# Nanobody substitutions against an ester cyclase

The nanobody covers a largely nonpolar surface of its target, an ester cyclase. Loops rich in proline, glycine and leucine lie beside a short stretch of helix, offering hydrophobic side chains to pack against and exposed backbone for hydrogen bonds.

Target sequence: MSTETSRRLVARFYDEVLNGRHLEVIDEIAAPDYLENDPLPGQGDGREGLHDRVSALVSALEPHFTVEDVIAEGDRIVVRWRHRGTHVGTFLGVPATGKAFDIAGIDIYRVAGDRLAEHWHVVDQLAMLAQLGLLPAPEGAAP

Starting nanobody: EVQLVESGGGVVQPGGSLRLSCVASRITSKNNAMAWYRQTPGNQRDWLATILPFGLMAYADSVKGRFTVSRDNAKNTVYLQMNSLRPEDTALYYCRDVNRGYWGQGTLVTVSS

In silico complex, binder last:
């Protein structure tokens, strides 16, 4: 797998699909049997599950991803990003707070047949919950 | 298919405590987010708390510092510890499997002197 192929897949997914809302591009860049290791709530199997994941992110969070680093080695792509958005729809069962967030994360993909075939991620969920005002009160705090 | 059964509701005085349980009748996904809601007559269900697969917890402002969500995956059970209860906490309490969208039938909590 070439570095050029990996950068093209990343550009299409982050710029066209996530930022541009062109979900049809998923059918061009993801394998039919796309394997998700870190599913969002409600994400089903395969490439259709990736459609559902992206649709949920778009509707609930109004995302914008900034790619800060891309590392490709063998059949792996690692993407370090920032995710800016606004909590405008239900996410994680939580009704919209209307608050903005700006969090870091890493996506890892396996590539097969010039397509994204498998995904893992780490997301700074603690920062997101803090920025949305959703963390628990300090222990022992009284109203 | 999963059924969620809430229990632990009852009548309690203001300032009191209750512990609600939500038991899944079958194995839930080990990575499901679970949430608690409550509802008063004529109103929509209000979100109270969510517990994420990694144990991170999110709370509505109205219950922060008074309510604690927790889970015991070995028992397929989620808990809501409710302390410093107030009359306005009187409601029907529901648990929800957020990943699959399932709801329990609810357990009634009444806070009155």
């Amino acid at each position: 797998m070439s570095t050029e192929t990996s950068r093209r897949l990343v550009a299409r997914f982050y710029d066209e699909v996530l930022n541009g809302r062109h979900l049809e591009v998923i059918d061009e860049i993801a394998a039919p049997d796309y394997l998700e290791n870190d599913p969002l709530p409600g994400q089903g199997d395969g490439r259709e599950g990736l459609h559902d994941r992206v649709s949920a992110l778009v509707s609930a969070l109004e995302p914008h991803f900034t790619v800060e680093d891309v590392i490709a080695e063998g059949d792996r792509i690692v993407v370090r990003w920032r995710h800016r958005g606004t909590h405008v729809g239900t996410f994680l069962g939580v009704p919209a707070t209307g608050k903005a967030f700006d969090i870091a994360g890493i996506d890892i993909y396996r590539v097969a047949g010039d397509r994204l075939a498998e995904h893992w991620h780490v997301v700074d969920q603690l920062a997101m919950l803090a920025q949305l005002g959703l963390l628990p009160a300090p222990e022992g705090a009284a109203p | 298919e999963v059924q969620l059964v809430e229990s632990g509701g009852g009548v309690v005085q203001p300032g009191g405590s209750l512990r609600l349980s939500c038991v899944a009748s079958r194995i839930t996904s080990k990575n499901n987010a679970m949430a608690w809601y409550r509802q008063t007559p004529g109103n929509q269900r209000d979100w109270l708390a969510t517990i994420l697969p990694f144990g991170l917890m999110a709370y509505a402002d109205s219950v922060k510092g008074r309510f604690t969500v927790s889970r015991d995956n070995a028992k397929n059970t989620v808990y809501l510890q409710m302390n410093s209860l107030r009359p306005e906490d009187t409601a029907l309490y529901y648990c929800r499997d957020v990943n699959r969208g399932y709801w329990g039938q609810g357990t009634l909590v009444t806070v009155s002197s």

Nothing here is measured in an assay: all structures and binding effects are computed predictions. Residues are numbered sequentially, without an antibody scheme. Each design is built from and compared with the working design, the best one so far.

## Val98Trp

Does Val98Trp, in CDR3, improve predicted binding?

Result: No, predicted binding declines sharply. Valine rests against target Leu92 and Gly93, whereas the tryptophan variant has no reliable placement. The bulky indole probably cannot fit against this loop.

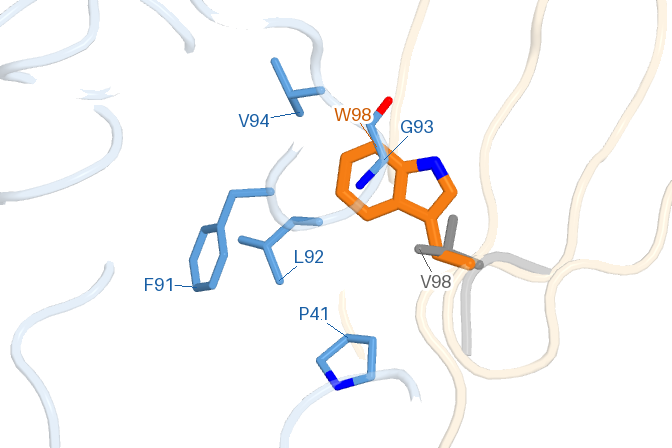
Val98Trp overlaid on the earlier pose near target Leu92 and Gly93, with the old side chain gray, the new one orange and target residues blue. Throughout, dashed lines are the polar contacts of just the one model drawn; some don't hold up in repeat predictions, and the text doesn't count them.

## Tyr59Phe

Is Tyr59Phe, in CDR2, harmful or helpful to the modelled complex?

Result: Neither; it is roughly neutral. Both residues make a backbone-to-backbone hydrogen bond with target Leu134 and lie against target Pro136, so the hydroxyl appears dispensable. The working design keeps tyrosine.

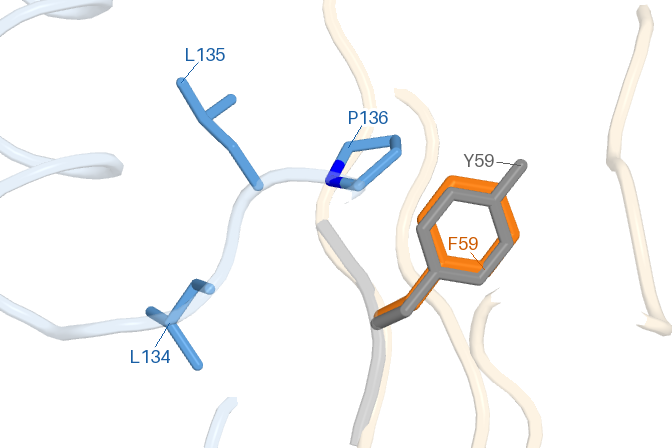
Tyr59Phe beside target Leu134, Leu135 and Pro136.

## Met57Val

Is Met57Val, in CDR2, expected to reinforce the interaction?

Result: Yes, it is likely reinforced. Both side chains only graze target Leu129, Leu134, Leu135 and Pro136, so the contacts do not explain the gain. Val57 enters the working design.

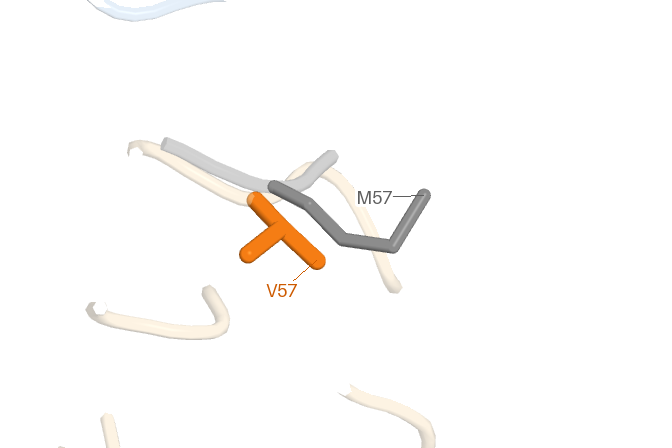
Met57Val, with no target residue close enough to be drawn.

## Ala58Lys

What is the predicted binding outcome of Ala58Lys, in CDR2?

Result: A large reduction. Alanine's methyl group nestles against target Leu129 and Leu134, but with lysine no convincing complex emerges. A long, charged side chain probably suits neither the space nor its nonpolar lining.

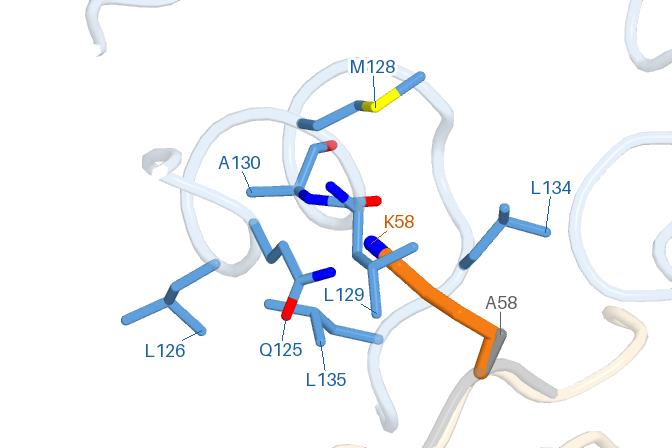
Ala58Lys overlaid on the earlier pose near target Leu129 and Leu134.

## Leu56Phe

Is the CDR2 variant Leu56Phe predicted to be a stronger binder?

Result: No, it is predicted to be much weaker. Leucine meets the target helix at Gln125, Leu126 and Leu129; the phenylalanine variant cannot be placed with confidence. A broad, flat ring may fit the helix poorly.

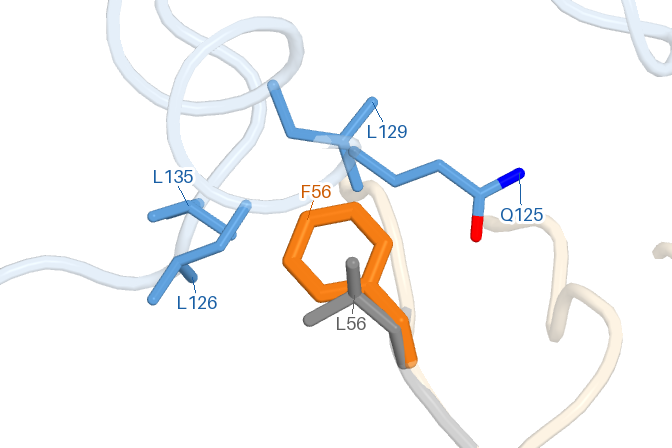
Leu56Phe overlaid on the earlier pose near target Gln125, Leu126 and Leu129.

## Ala58Ile

Does Ala58Ile help or harm the modelled complex?

Result: It harms it. Isoleucine keeps alanine's contact with target Leu134 but trades target Leu129 for Val94, and the nanobody shifts. Binder Trp47 loses target Leu134, while binder Leu56 loses target Gln125 and Leu126. Even nonpolar bulk seems to displace the neighbours.

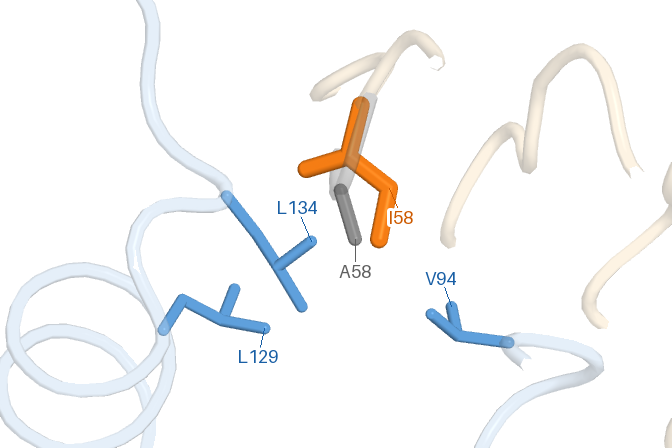
Ala58Ile beside target Val94, Leu129 and Leu134.

## Leu56Ile and Ala58Asn

Are Leu56Ile and Ala58Asn together expected to reinforce the interaction?

Result: No, it is likely to be severely undermined. The original pair covers the target helix and Leu134; the new pair yields no dependable pose. Altered branching at 56, a polar amide at 58, or both could be responsible.

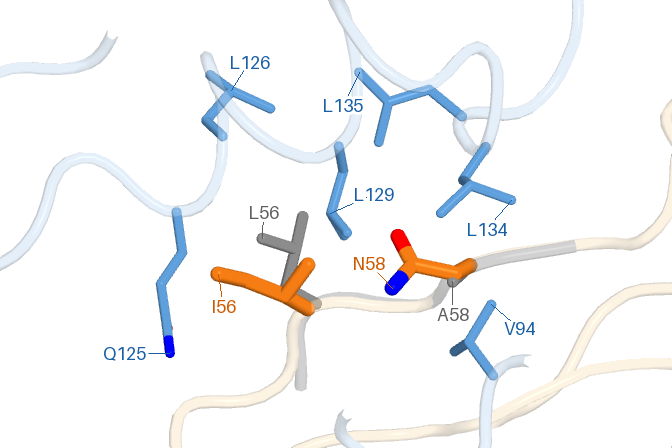
Leu56Ile and Ala58Asn overlaid on the earlier pose near target Gln125, Leu126, Leu129 and Leu134.

## Leu52Phe

What does Leu52Phe, in CDR2, do to predicted binding?

Result: It reduces it greatly. Leucine sits against target Leu92, while phenylalanine leaves the nanobody's placement uncertain. The rigid ring may be too large for this leucine-to-leucine contact.

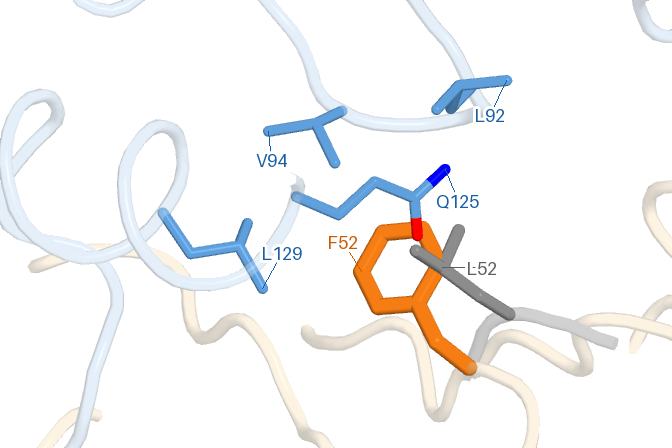
Leu52Phe with target Leu92, Val94, Gln125 and Leu129.

## Leu52Met

Does Leu52Met make a stronger predicted binder?

Result: No, a weaker one. Methionine preserves the contact with target Leu92 and also reaches target Leu129, so lost contacts are not the explanation. Leucine's compact, less flexible shape may simply fit better.

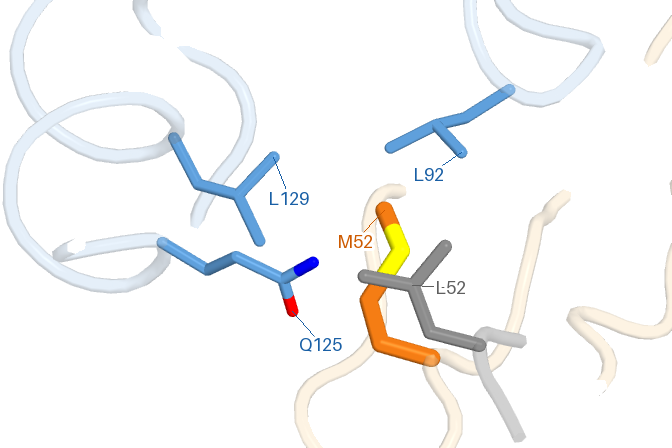
Leu52Met beside target Leu92, Gln125 and Leu129.

## Val57Lys and Ala58Ser

Do Val57Lys and Ala58Ser improve predicted binding over the working design?

Result: No, predicted binding declines steeply. Val57 skims the target and Ala58 touches target Leu129 and Leu134, but the variant has no trustworthy pose. Added polarity beside these leucines may be costly, though neither substitution can be blamed alone.

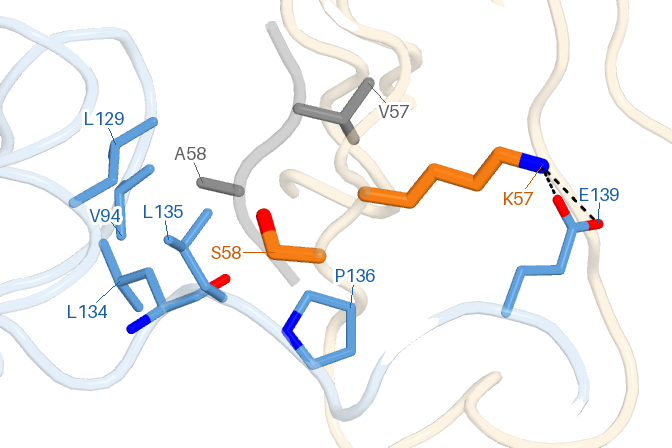
Val57Lys and Ala58Ser with target Leu129, Leu134, Leu135 and Pro136.

## Tyr59Met

Is Tyr59Met harmful or helpful to the modelled complex?

Result: Very helpful. Methionine retains the backbone hydrogen bond to target Leu134 and the contact with target Pro136, and binder Val57 now settles against that proline too. Since phenylalanine changes little, replacing the ring with a flexible chain may be what lets this stretch sit more snugly. Met59 is carried forward.

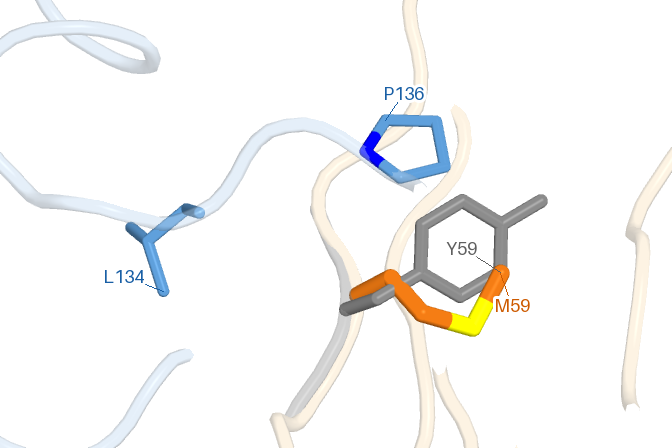
Tyr59Met beside target Leu134 and Pro136.

## Ser29Leu and Phe54Tyr

Are Ser29Leu in CDR1 and Phe54Tyr in CDR2 expected to reinforce the interaction?

Result: Yes, it is likely reinforced. Neither position touches the target consistently before or after, so the contacts leave the gain unexplained, and neither substitution can be credited alone. Both join the working design.

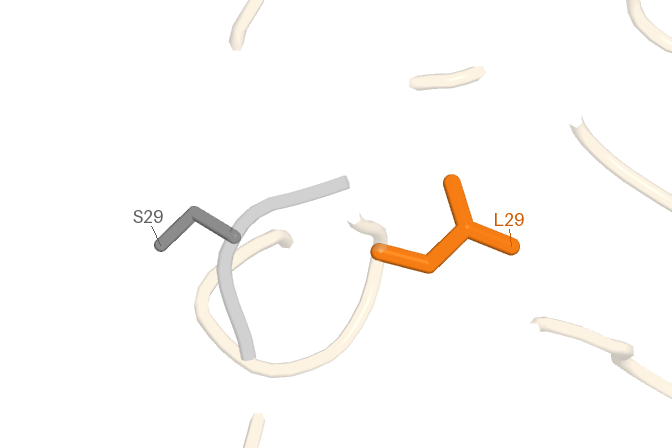
Ser29Leu, with the old binder overlaid on the new pose and no target residue near enough to be drawn.

## Val57Leu and Asn99Lys

What is the predicted binding outcome of Val57Leu with Asn99Lys, in CDR3?

Result: A large reduction. Leu57 still meets target Pro136. Lys99 keeps the backbone hydrogen bond to target Gly42 but leans on target Pro39 instead of Pro41, and binder Val98 loses target Gly93. Disturbed CDR3 packing is a plausible cause, although Val57Leu may contribute.

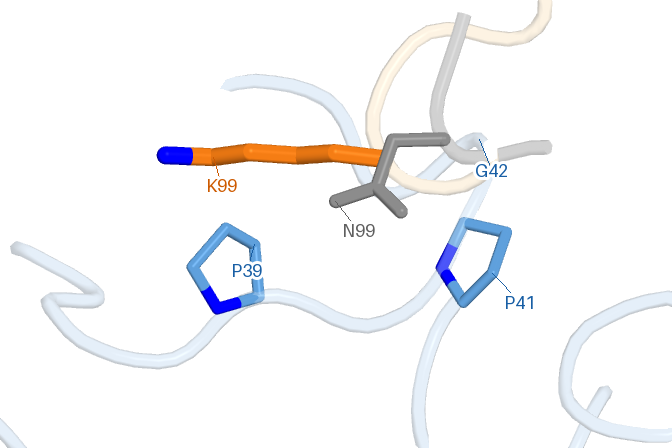
Asn99Lys beside target Pro39, Pro41 and Gly42.

## Ala58Pro

Is the Ala58Pro variant predicted to bind more strongly?

Result: No, it is predicted to bind far more weakly. Proline keeps target Leu129 and Leu134 and adds Val94. The hydrogen bond to target Gly93 passes from binder Tyr37 to Trp47; binder Lys64 gains target Leu134, while binder Val57 loses target Pro136. Proline's bulk and constrained backbone may distort this segment, outweighing the new contacts.

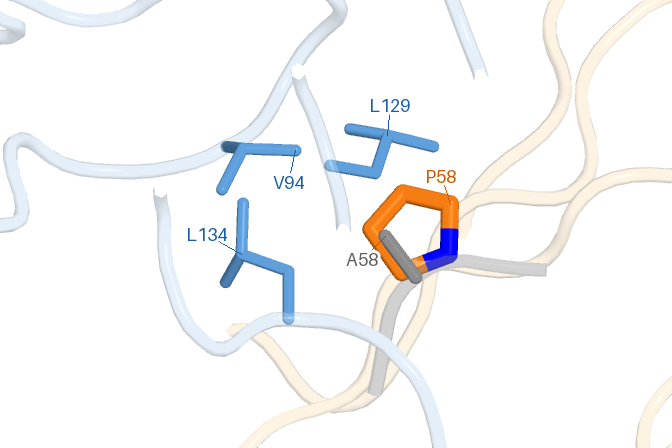
Ala58Pro beside target Val94, Leu129 and Leu134.

## Leu56Tyr

Compared with the working design, does Leu56Tyr improve predicted binding?

Result: No, predicted binding falls greatly. Leucine's fit against target Gln125, Leu126 and Leu129 gives way to an uncertain pose. As with phenylalanine, an aromatic ring seems ill suited to this spot.

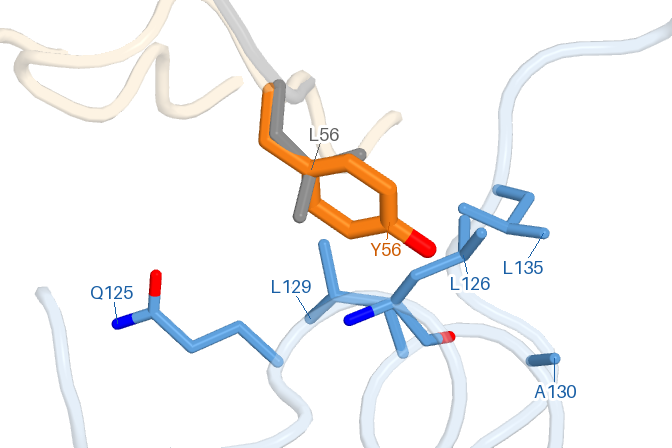
Leu56Tyr overlaid on the earlier pose near target Gln125, Leu126 and Leu129.

## Leu56Val

Is Leu56Val helpful or harmful to the modelled complex?

Result: Harmful. Valine loses leucine's contacts with target Gln125 and Leu126 and only brushes Leu129. It is nonpolar but apparently too short to reach along the helix.

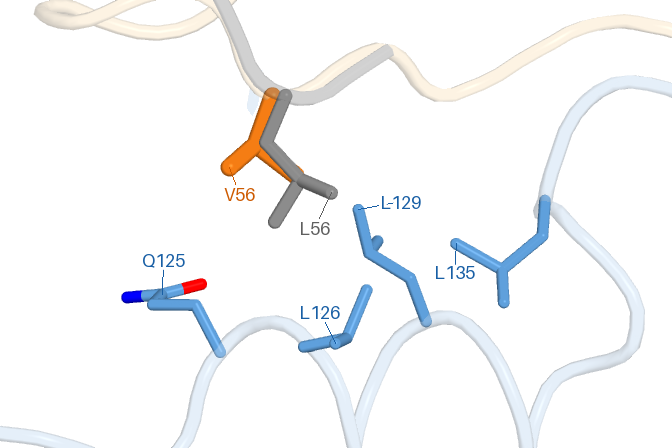
Leu56Val with target Gln125, Leu126, Leu129 and Leu135.

## What this target wants from a binder

The best design overall combines Ser29Leu, Phe54Tyr, Met57Val and Tyr59Met. It has a confidently modelled interface and is predicted to bind far better than the starting nanobody.

Final sequence: EVQLVESGGGVVQPGGSLRLSCVASRITLKNNAMAWYRQTPGNQRDWLATILPYGLVAMADSVKGRFTVSRDNAKNTVYLQMNSLRPEDTALYYCRDVNRGYWGQGTLVTVSS

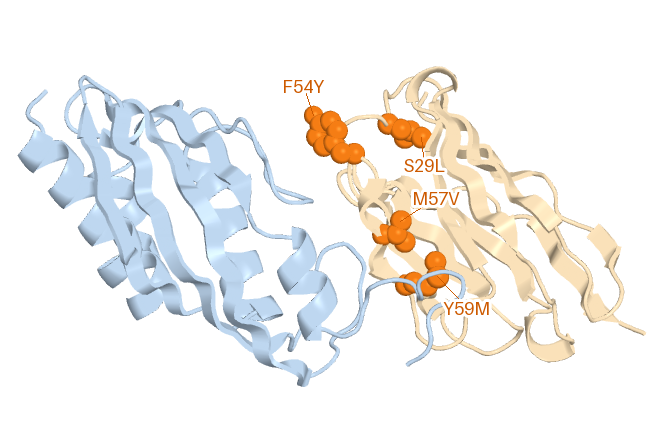
The final complex, with the target pale blue, the binder pale orange and side chains that differ from the start as orange spheres.

The predictions favor closely sized, nonaromatic, nonpolar side chains where CDR2 packs against the target. Binder Leu52 meets target Leu92 and Gln125, binder Leu56 spans the helix, and the small binder Ala58 fits against target Leu129 and Leu134. Valine at 57 and methionine at 59 are favored beside target Pro136. Away from the contacts, binder Leu29 and Tyr54 are supported only as a pair.

Around this core, binder Trp47 covers target Val94, Pro95 and Leu134, and binder Val98 touches target Pro41, Leu92 and Gly93. Binder Tyr37, Thr50, Met59, Lys64 and Asn99 hydrogen-bond to the target's backbone. Positions 37, 47, 50 and 64 are never varied, so their preferences remain open.

The predictions disfavor aromatic rings at 52, 56 and 98, methionine at 52, a shorter chain at 56, and residues larger than alanine at 58. Both substitution pairs that introduce lysine, at 57 or 99, also fare poorly. On this surface, the predictions favor a close match in shape over added bulk or extra contacts.